The starting design was a nanobody directed at a DUF892 family protein from Flavobacterium sp., and it sat against a mostly helical surface using all three CDR loops.

Target sequence: MITTKNNQPNQNKTDNSFQKHIESKNCNAFLDELIDIYNSEKNLNVTLPEMIKNAHDTETEKALTTHLKFTQEHIKRLEDFFVSINQPVN

Starting nanobody: QVQLVESGGGLVQPGGSLRLSCAASGIEFDILAAGWYRQAPGKQRELVARSISGGRTSYADSVKGRFTISRDNDKSTVYLQMNSLKPEDTAVYYCNILFLPGGSSIPERSWGQGTQVTVSS

Backbone model:
Amino acid sequence: MITTKNNQPNQNKTDNSFQKHIESKNCNAFLDELIDIYNSEKNLNVTLPEMIKNAHDTETEKALTTHLKFTQEHIKRLEDFFVSINQPVN
Amino acid sequence: QVQLVESGGGLVQPGGSLRLSCAASGIEFDILAAGWYRQAPGKQRELVARSISGGRTSYADSVKGRFTISRDNDKSTVYLQMNSLKPEDTAVYYCNILFLPGGSSIPERSWGQGTQVTVSS
Repeated sequence: MITTKNNQPNQNKTDNSFQKHIESKNCNAFLDELIDIYNSEKNLNVTLPEMIKNAHDTETEKALTTHLKFTQEHIKRLEDFFVSINQPVN
Repeated sequence: QVQLVESGGGLVQPGGSLRLSCAASGIEFDILAAGWYRQAPGKQRELVARSISGGRTSYADSVKGRFTISRDNDKSTVYLQMNSLKPEDTAVYYCNILFLPGGSSIPERSWGQGTQVTVSS
């Protein structure tokens, strides 16, 4: 039944092990992948502003700024999706 | 409704290089993750390379250091640069994306039809 990577040893405290708060024990590789992507986008949202500040040329600055806009848009749309399926995220 | 078209496959000698392209088209969408898979005759399909939003990439051990996945977000195109090709890289290569369709909050996955790569000694 489990189709994702294993996860058996879990430490679980509400310190964002919220994957374990899902009522179902169903493994969902699709959902796990989306959560991984979401966390990556959240991390990038934190780091992109610094990269923009440190850009050495206008073309790089523009590319990074565009990337930040898409990152923020993706975060919002993924959050809307997670709410729609009652999936808690940080 | 989203179509993926792979190109760039072909016949190449060992040690050679190929660059695969996967152009995604259709209604507006944003790519969240992209990957390349391959399937050799008589074998199961295996992940070769994967790139997720945020820029993280991962590779099968057998291709690390030789293959590079990249994306052009503006053109909705995914690439696989394959260097130092070996006969065991011979397979049909499939592009795959996970994406957000325009006007929808539901992520979807799509696969290409595949492109043949043949490395002959």

Residues are numbered sequentially along each chain, not by an antibody scheme. In CDR1, Asp30 paired with target His74 and Arg77, while Leu32 and Ala33 rested against target Ile37. In CDR2, Arg50 and Arg56 formed salt bridges to target Glu33 and Asp36, and Ser53 hydrogen-bonded to target Glu41. CDR3 covered target Phe30, Leu34 and Phe81 and offered its backbone to target Arg77. All structures and binding changes here were predicted by computer, and none was measured at the bench.

The first candidate combined Ser53→Asn, Arg56→Gln, Pro101→Met and Pro107→Lys, and was computed to be strongly unfavorable. No reliable pose emerged. The set removed the arginine paired with target Asp36 and put a charge where Pro107 had met target Leu34 and Phe81. Either could have hurt, but neither was isolated.

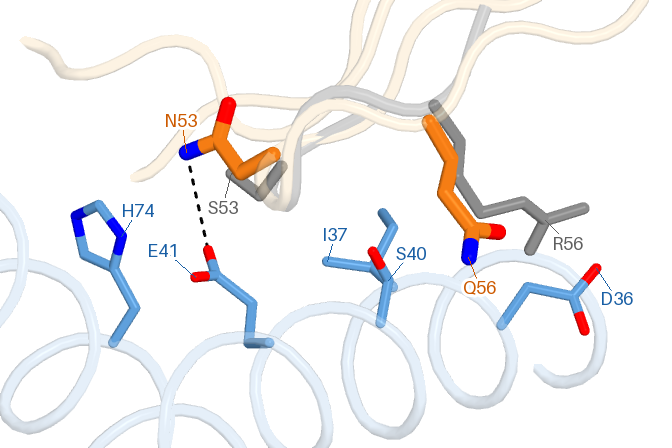
Ser53→Asn and Arg56→Gln near target Asp36, Ser40 and Glu41, with old side chains gray, new ones orange and target residues blue. Each close-up shows one of several predicted models, with close polar atoms joined by dashes; a bond that most other predictions lack is treated as absent in the text.

Ile106→Pro, in CDR3, was computed to be favorable. Isoleucine had only grazed target Phe81, whereas proline lay against the ring. Binder Gly103 and Ser105 gained backbone hydrogen bonds to target Arg77, replacing that of Ser104, although Asp30 lost its salt bridge. Proline restricts the backbone and may have held the loop in a better-fitting shape. This candidate became the parent.

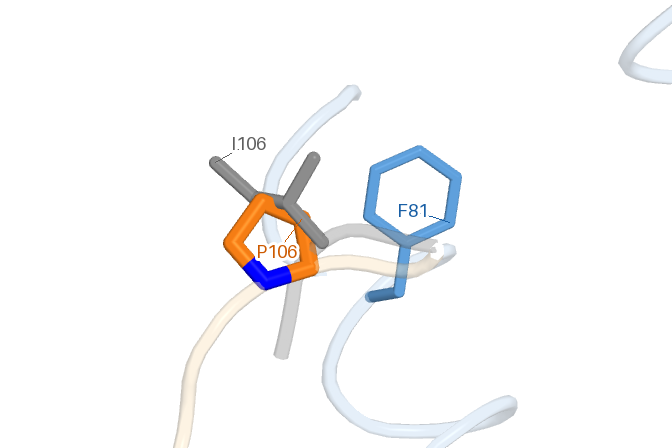
Ile106→Pro beside target Phe81.

Together, Arg50→Glu, Gly54→Asn, Arg56→Lys and Ser105→Asn gave an unfavorable prediction. Glu50 placed a negative charge beside target Glu33, where there had been a salt bridge, and Lys56 did not hold target Asp36. Asn54 reached target Leu44, Asn105 kept its backbone bond, and the pose moved. Charge repulsion was a plausible contributor.

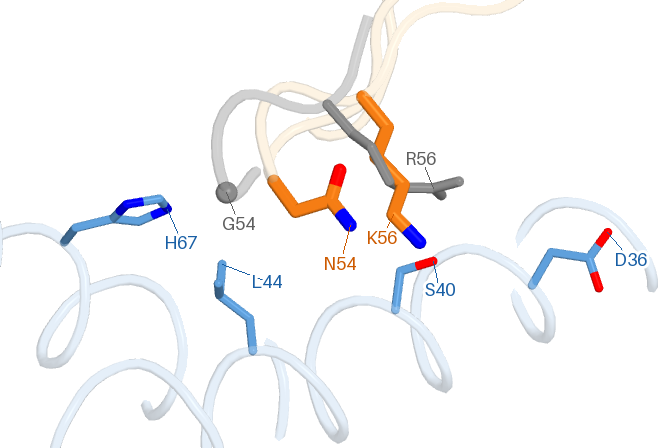
Gly54→Asn and Arg56→Lys with target Asp36, Ser40, Leu44 and His67.

A candidate carrying Asp30→Asn, Leu32→Thr, Arg50→Lys and Arg56→Gln was also computed to be unfavorable. Lys50 preserved the salt bridge to target Glu33, but Asn30 lost the hydrogen bond to target His74, the shorter Thr32 left target Ile37, and Gln56 found no lasting partner. The bonds from binder Gly103 and Ser105 to target Arg77 disappeared too, and new contacts at Leu100 apparently did not compensate.

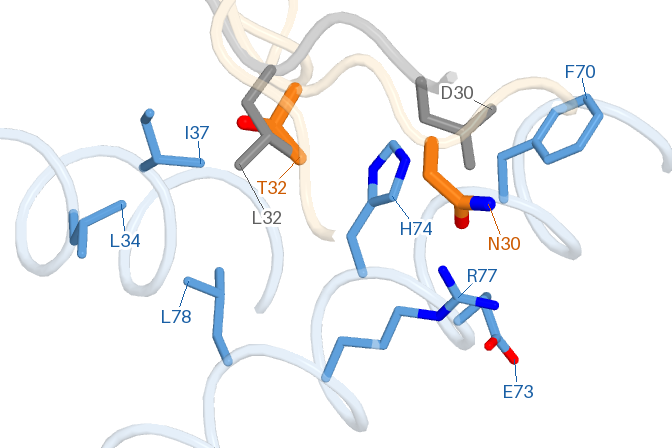
Leu32→Thr and Asp30→Asn near target Ile37, Glu73 and His74.

For Ala33→Ser in CDR1, the computed effect was favorable. Alanine had made only marginal contact with target Glu33 and Ile37. Serine fitted against both and hydrogen-bonded to the glutamate, suggesting that a small hydroxyl suited this spot. The pose adjusted, bringing binder Ile52 against target Asp36 and Arg109 against target Phe30. The mutation was carried forward.

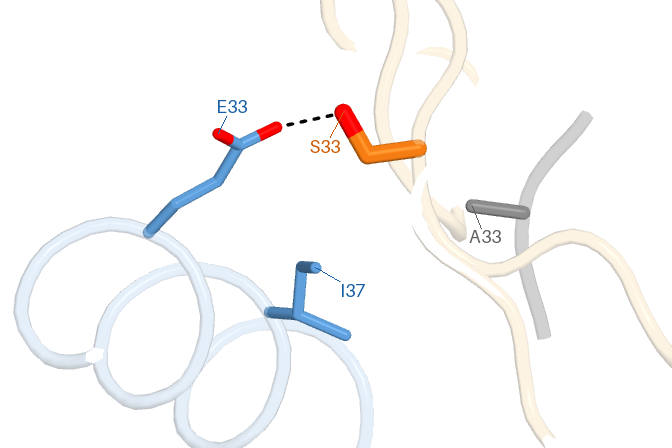
Ala33→Ser with target Glu33 and Ile37.

The combination of Glu28→Pro, Ser33→Ala, Pro101→Gly and Pro106→Ser was predicted to be unfavorable. Position 28 remained off the interface, Gly101 still bonded to target Arg77, and Ser106 still met target Phe81. The clearest loss was the hydrogen bond from binder Ser33, though removing the prolines may also have loosened CDR3.

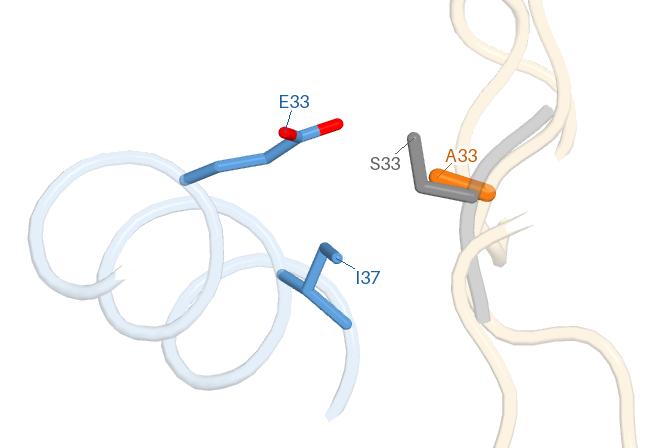
Ser33→Ala next to target Glu33 and Ile37.

Arg109→Lys was computed to be about neutral, and the parent was retained. Despite a shift in pose, lysine reproduced both the contact with target Phe30 and the salt bridge to target Glu33. Either long, positive side chain seemed adequate.

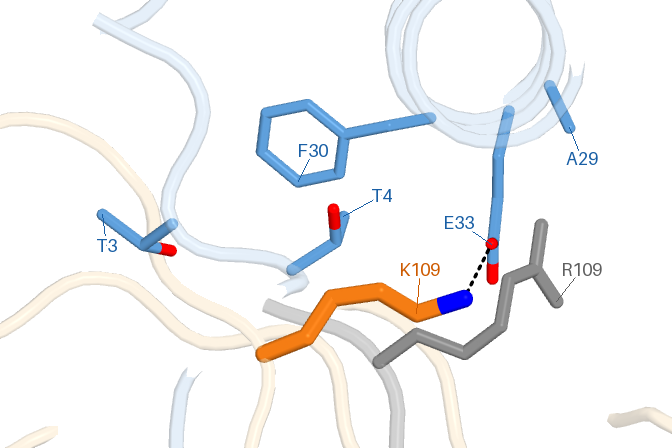
Arg109→Lys near target Phe30 and Glu33.

Arg56→Asp, Leu100→Ile, Gly102→Asn and Pro107→Glu came out strongly unfavorable as a group. Asp56 gave up the salt bridge to target Asp36, Ile100 lost target His74, and Glu107 left target Leu34 and Phe81, a hydrophobic patch ill suited to a carboxylate. Asn102 stayed peripheral. The binder shifted, and its Gly103 and Ser105 released target Arg77.

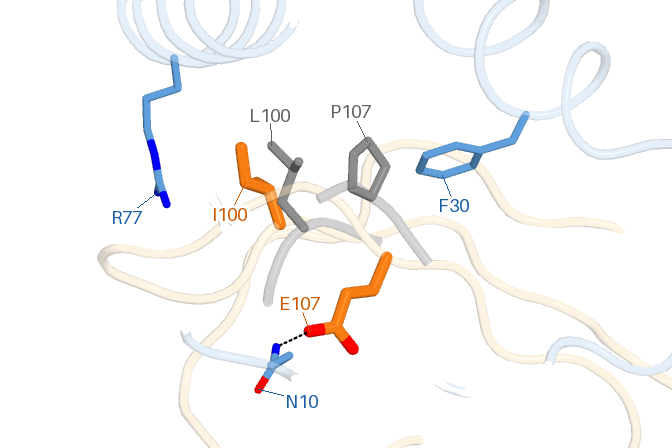
Pro107→Glu and Leu100→Ile with target Phe30 and Arg77, the old binder overlaid on the new pose.

The next candidate, with Ile52→Arg, Arg56→Tyr, Leu98→Phe and Ser104→Gln, was computed to be favorable. Arg52 kept isoleucine's contacts with target Asp36 and Ile37 and added salt bridges to target Glu33 and Asp36. Phe98 presented a larger surface to the residues leucine had covered, target Phe30, Glu33, Leu34 and Ile37. Tyr56 and Gln104 made little or no contact, and binder Arg109 lost its salt bridge as the pose moved. Arg52 may have taken over the charge pairing, but the gain belonged to the whole set, which became the parent.

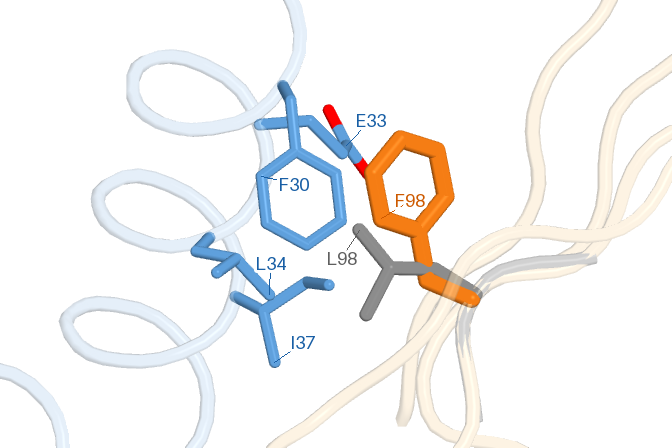
Leu98→Phe against target Phe30, Glu33, Leu34 and Ile37, the old binder overlaid on the new pose.

The reversion Tyr56→Arg was unfavorable in the computation. The arginine did not recover its salt bridge and merely brushed target Ser40 and Asn43, while binder Arg52 came away from target Ile37. With Arg52 already serving target Asp36, another positive charge nearby may have been more hindrance than help.

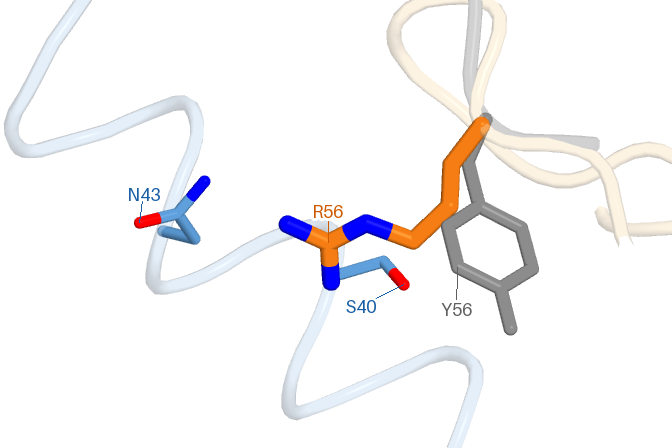
Tyr56→Arg near target Ser40 and Asn43, the old binder overlaid on the new pose.

Leu32→Ala, Ser58→Gly, Leu100→Ile and Pro106→Ile were together computed to be strongly unfavorable. The complex could not be modelled with confidence. Ser58 had been outside the interface, but both leucines had bordered target His74 and Pro106 had lain on target Phe81, so several hydrophobic contacts were put at risk at once.

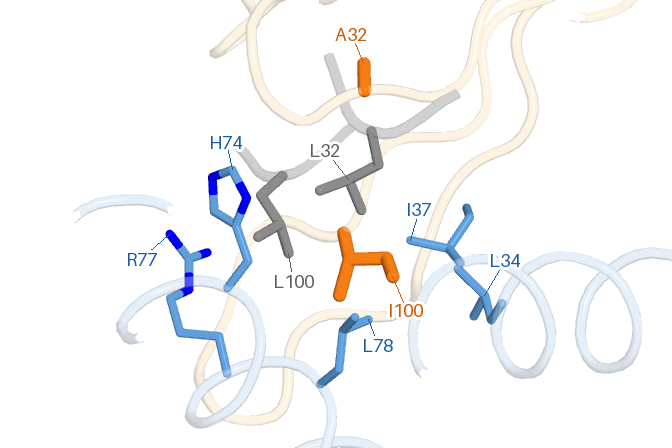
Leu100→Ile and Leu32→Ala with target Ile37, His74 and Arg77, the variant overlaid on the earlier pose.

On its own, Leu32→Tyr had a strongly unfavorable computed effect. It too left no trustworthy pose. Leucine had fitted against target Ile37 and His74, where a longer, rigid phenol probably lacked room. The earlier threonine and alanine candidates were consistent with a need for leucine's size, though both carried other mutations.

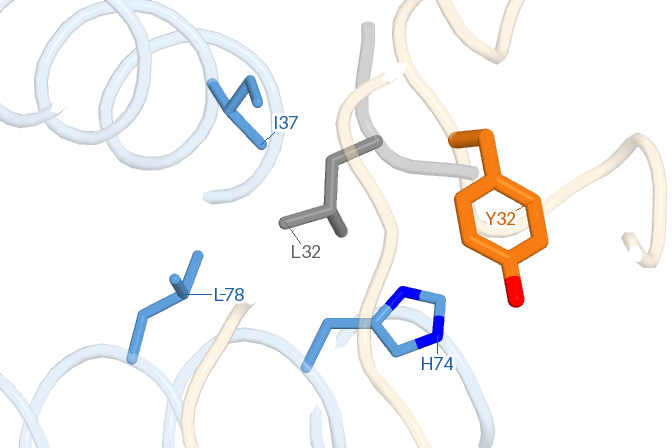
Leu32→Tyr among target Ile37, His74 and Leu78.

Gly54→Asn, now tested alone, was computed to be unfavorable. Glycine had scarcely reached target Leu44. Asparagine contacted both that residue and target Ser40, but binder Arg52 lost target Ile37. A side chain here may have disturbed the CDR2 turn.

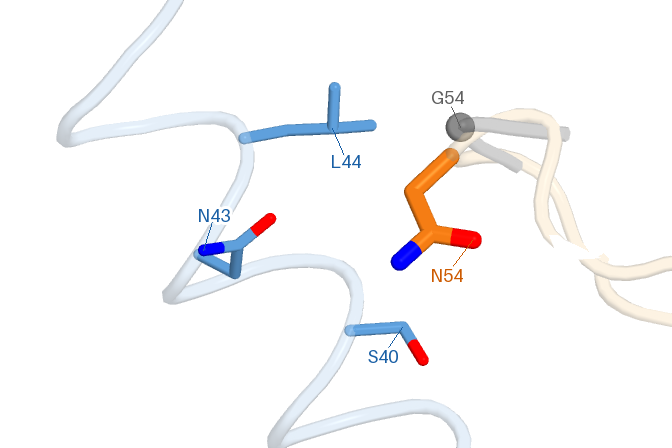
Gly54→Asn near target Ser40, Asn43 and Leu44.

Tyr56→Leu left the prediction essentially unchanged. Leucine rested on target Ser40, where tyrosine had no persistent contact, and binder Pro107 reached target Leu78. Neither contact brought a clear benefit, so tyrosine stayed.

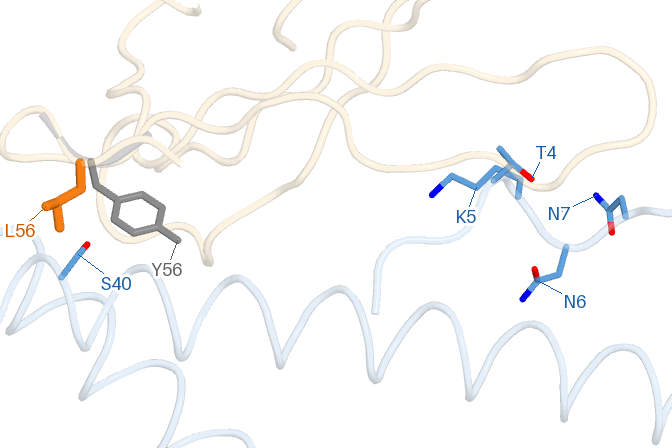
Tyr56→Leu with target Ser40 and target residues Thr4 to Asn7.

With Gly54→Trp, the computed change was unfavorable. The indole spread across target Leu44, Met51, Leu64 and His67, far beyond glycine's reach, so the contacts did not explain the result. As with asparagine, the cost may have lain in losing glycine's backbone freedom.

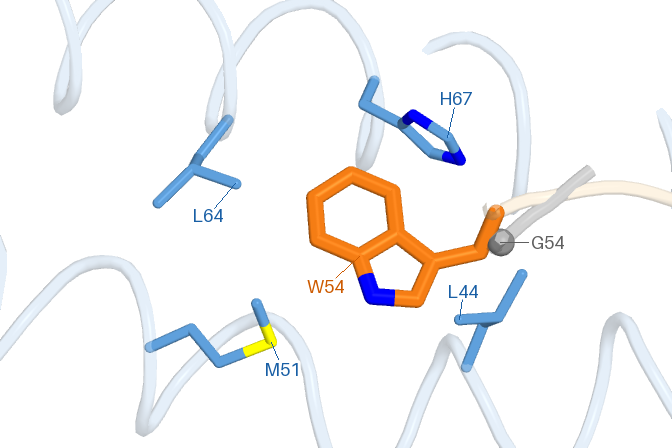
Gly54→Trp among target Leu44, Met51, Leu64 and His67.

Ser105→Phe was computed to be strongly unfavorable. No dependable binding arrangement was found. Serine had bonded to target Arg77 through its backbone, as asparagine also had earlier. A bulky ring may have prevented that close approach.

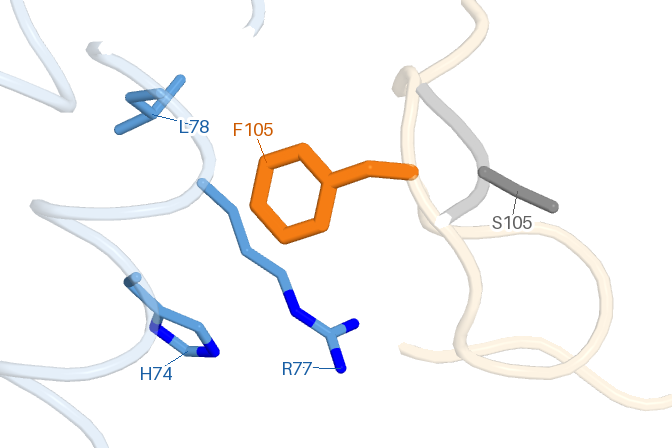
Ser105→Phe near target His74, Arg77 and Leu78.

A candidate with Arg50→Lys, Ser53→Ala, Gly54→Val and Leu100→Val was predicted to be unfavorable. Lys50 kept the salt bridge to target Glu33 with less packing, and Ala53 lacked the hydroxyl that had bonded to target Glu41. Val54 reached target His67, while Val100 lost target His74, as did the hydrogen bond from binder Asp30. No single cause could be separated out.

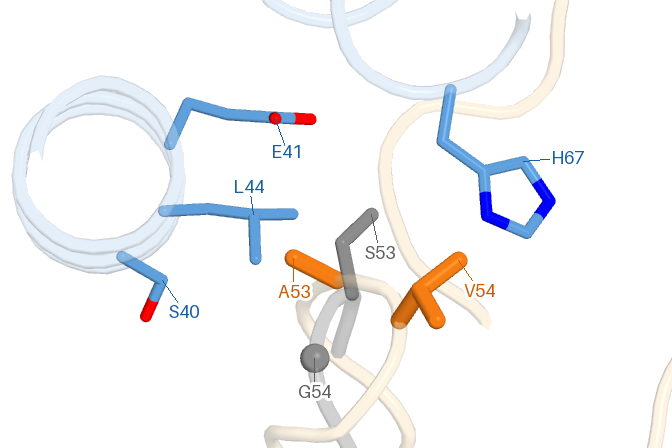
Ser53→Ala and Gly54→Val with target Ser40, Glu41, Leu44 and His67.

The best design overall carried Ala33→Ser, Ile52→Arg, Arg56→Tyr, Leu98→Phe, Ser104→Gln and Ile106→Pro. Its interface was confidently modelled, and its predicted binding was far more favorable than that of the start.

Final nanobody: QVQLVESGGGLVQPGGSLRLSCAASGIEFDILSAGWYRQAPGKQRELVARSRSGGYTSYADSVKGRFTISRDNDKSTVYLQMNSLKPEDTAVYYCNIFFLPGGQSPPERSWGQGTQVTVSS

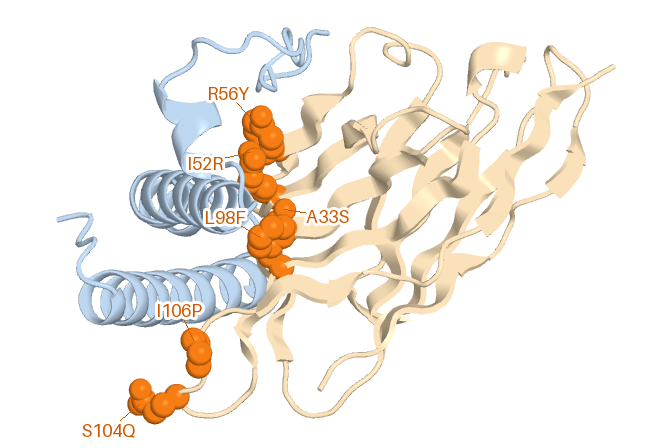
The final complex, with the target pale blue, the binder pale orange and side chains that differ from the start as orange spheres.

On this target, the predictions favored a binder with hydrophobic cover for the helical face and positive charge for the acidic residues beside it. The cover came from Leu32 and Leu100 around target His74, Phe98 over target Phe30, Leu34 and Ile37, and Pro106 and Pro107 on target Phe81. Arg50 and Arg52 supplied the charge for target Glu33 and Asp36. Small polar side chains at binder positions 30, 33 and 53 hydrogen-bonded to target His74, Glu33 and Glu41, respectively, and the CDR3 backbone at 101, 103 and 105 held target Arg77.

The predictions tolerated leucine at binder position 56 and lysine at 109. They disfavored aromatic bulk at 32 or 105, replacing Gly54, and arginine at 56 once Arg52 was present. Less certainly, because these mutations came only in groups, they also argued against an acid at 50, a charge at 107 and β-branched residues at 100.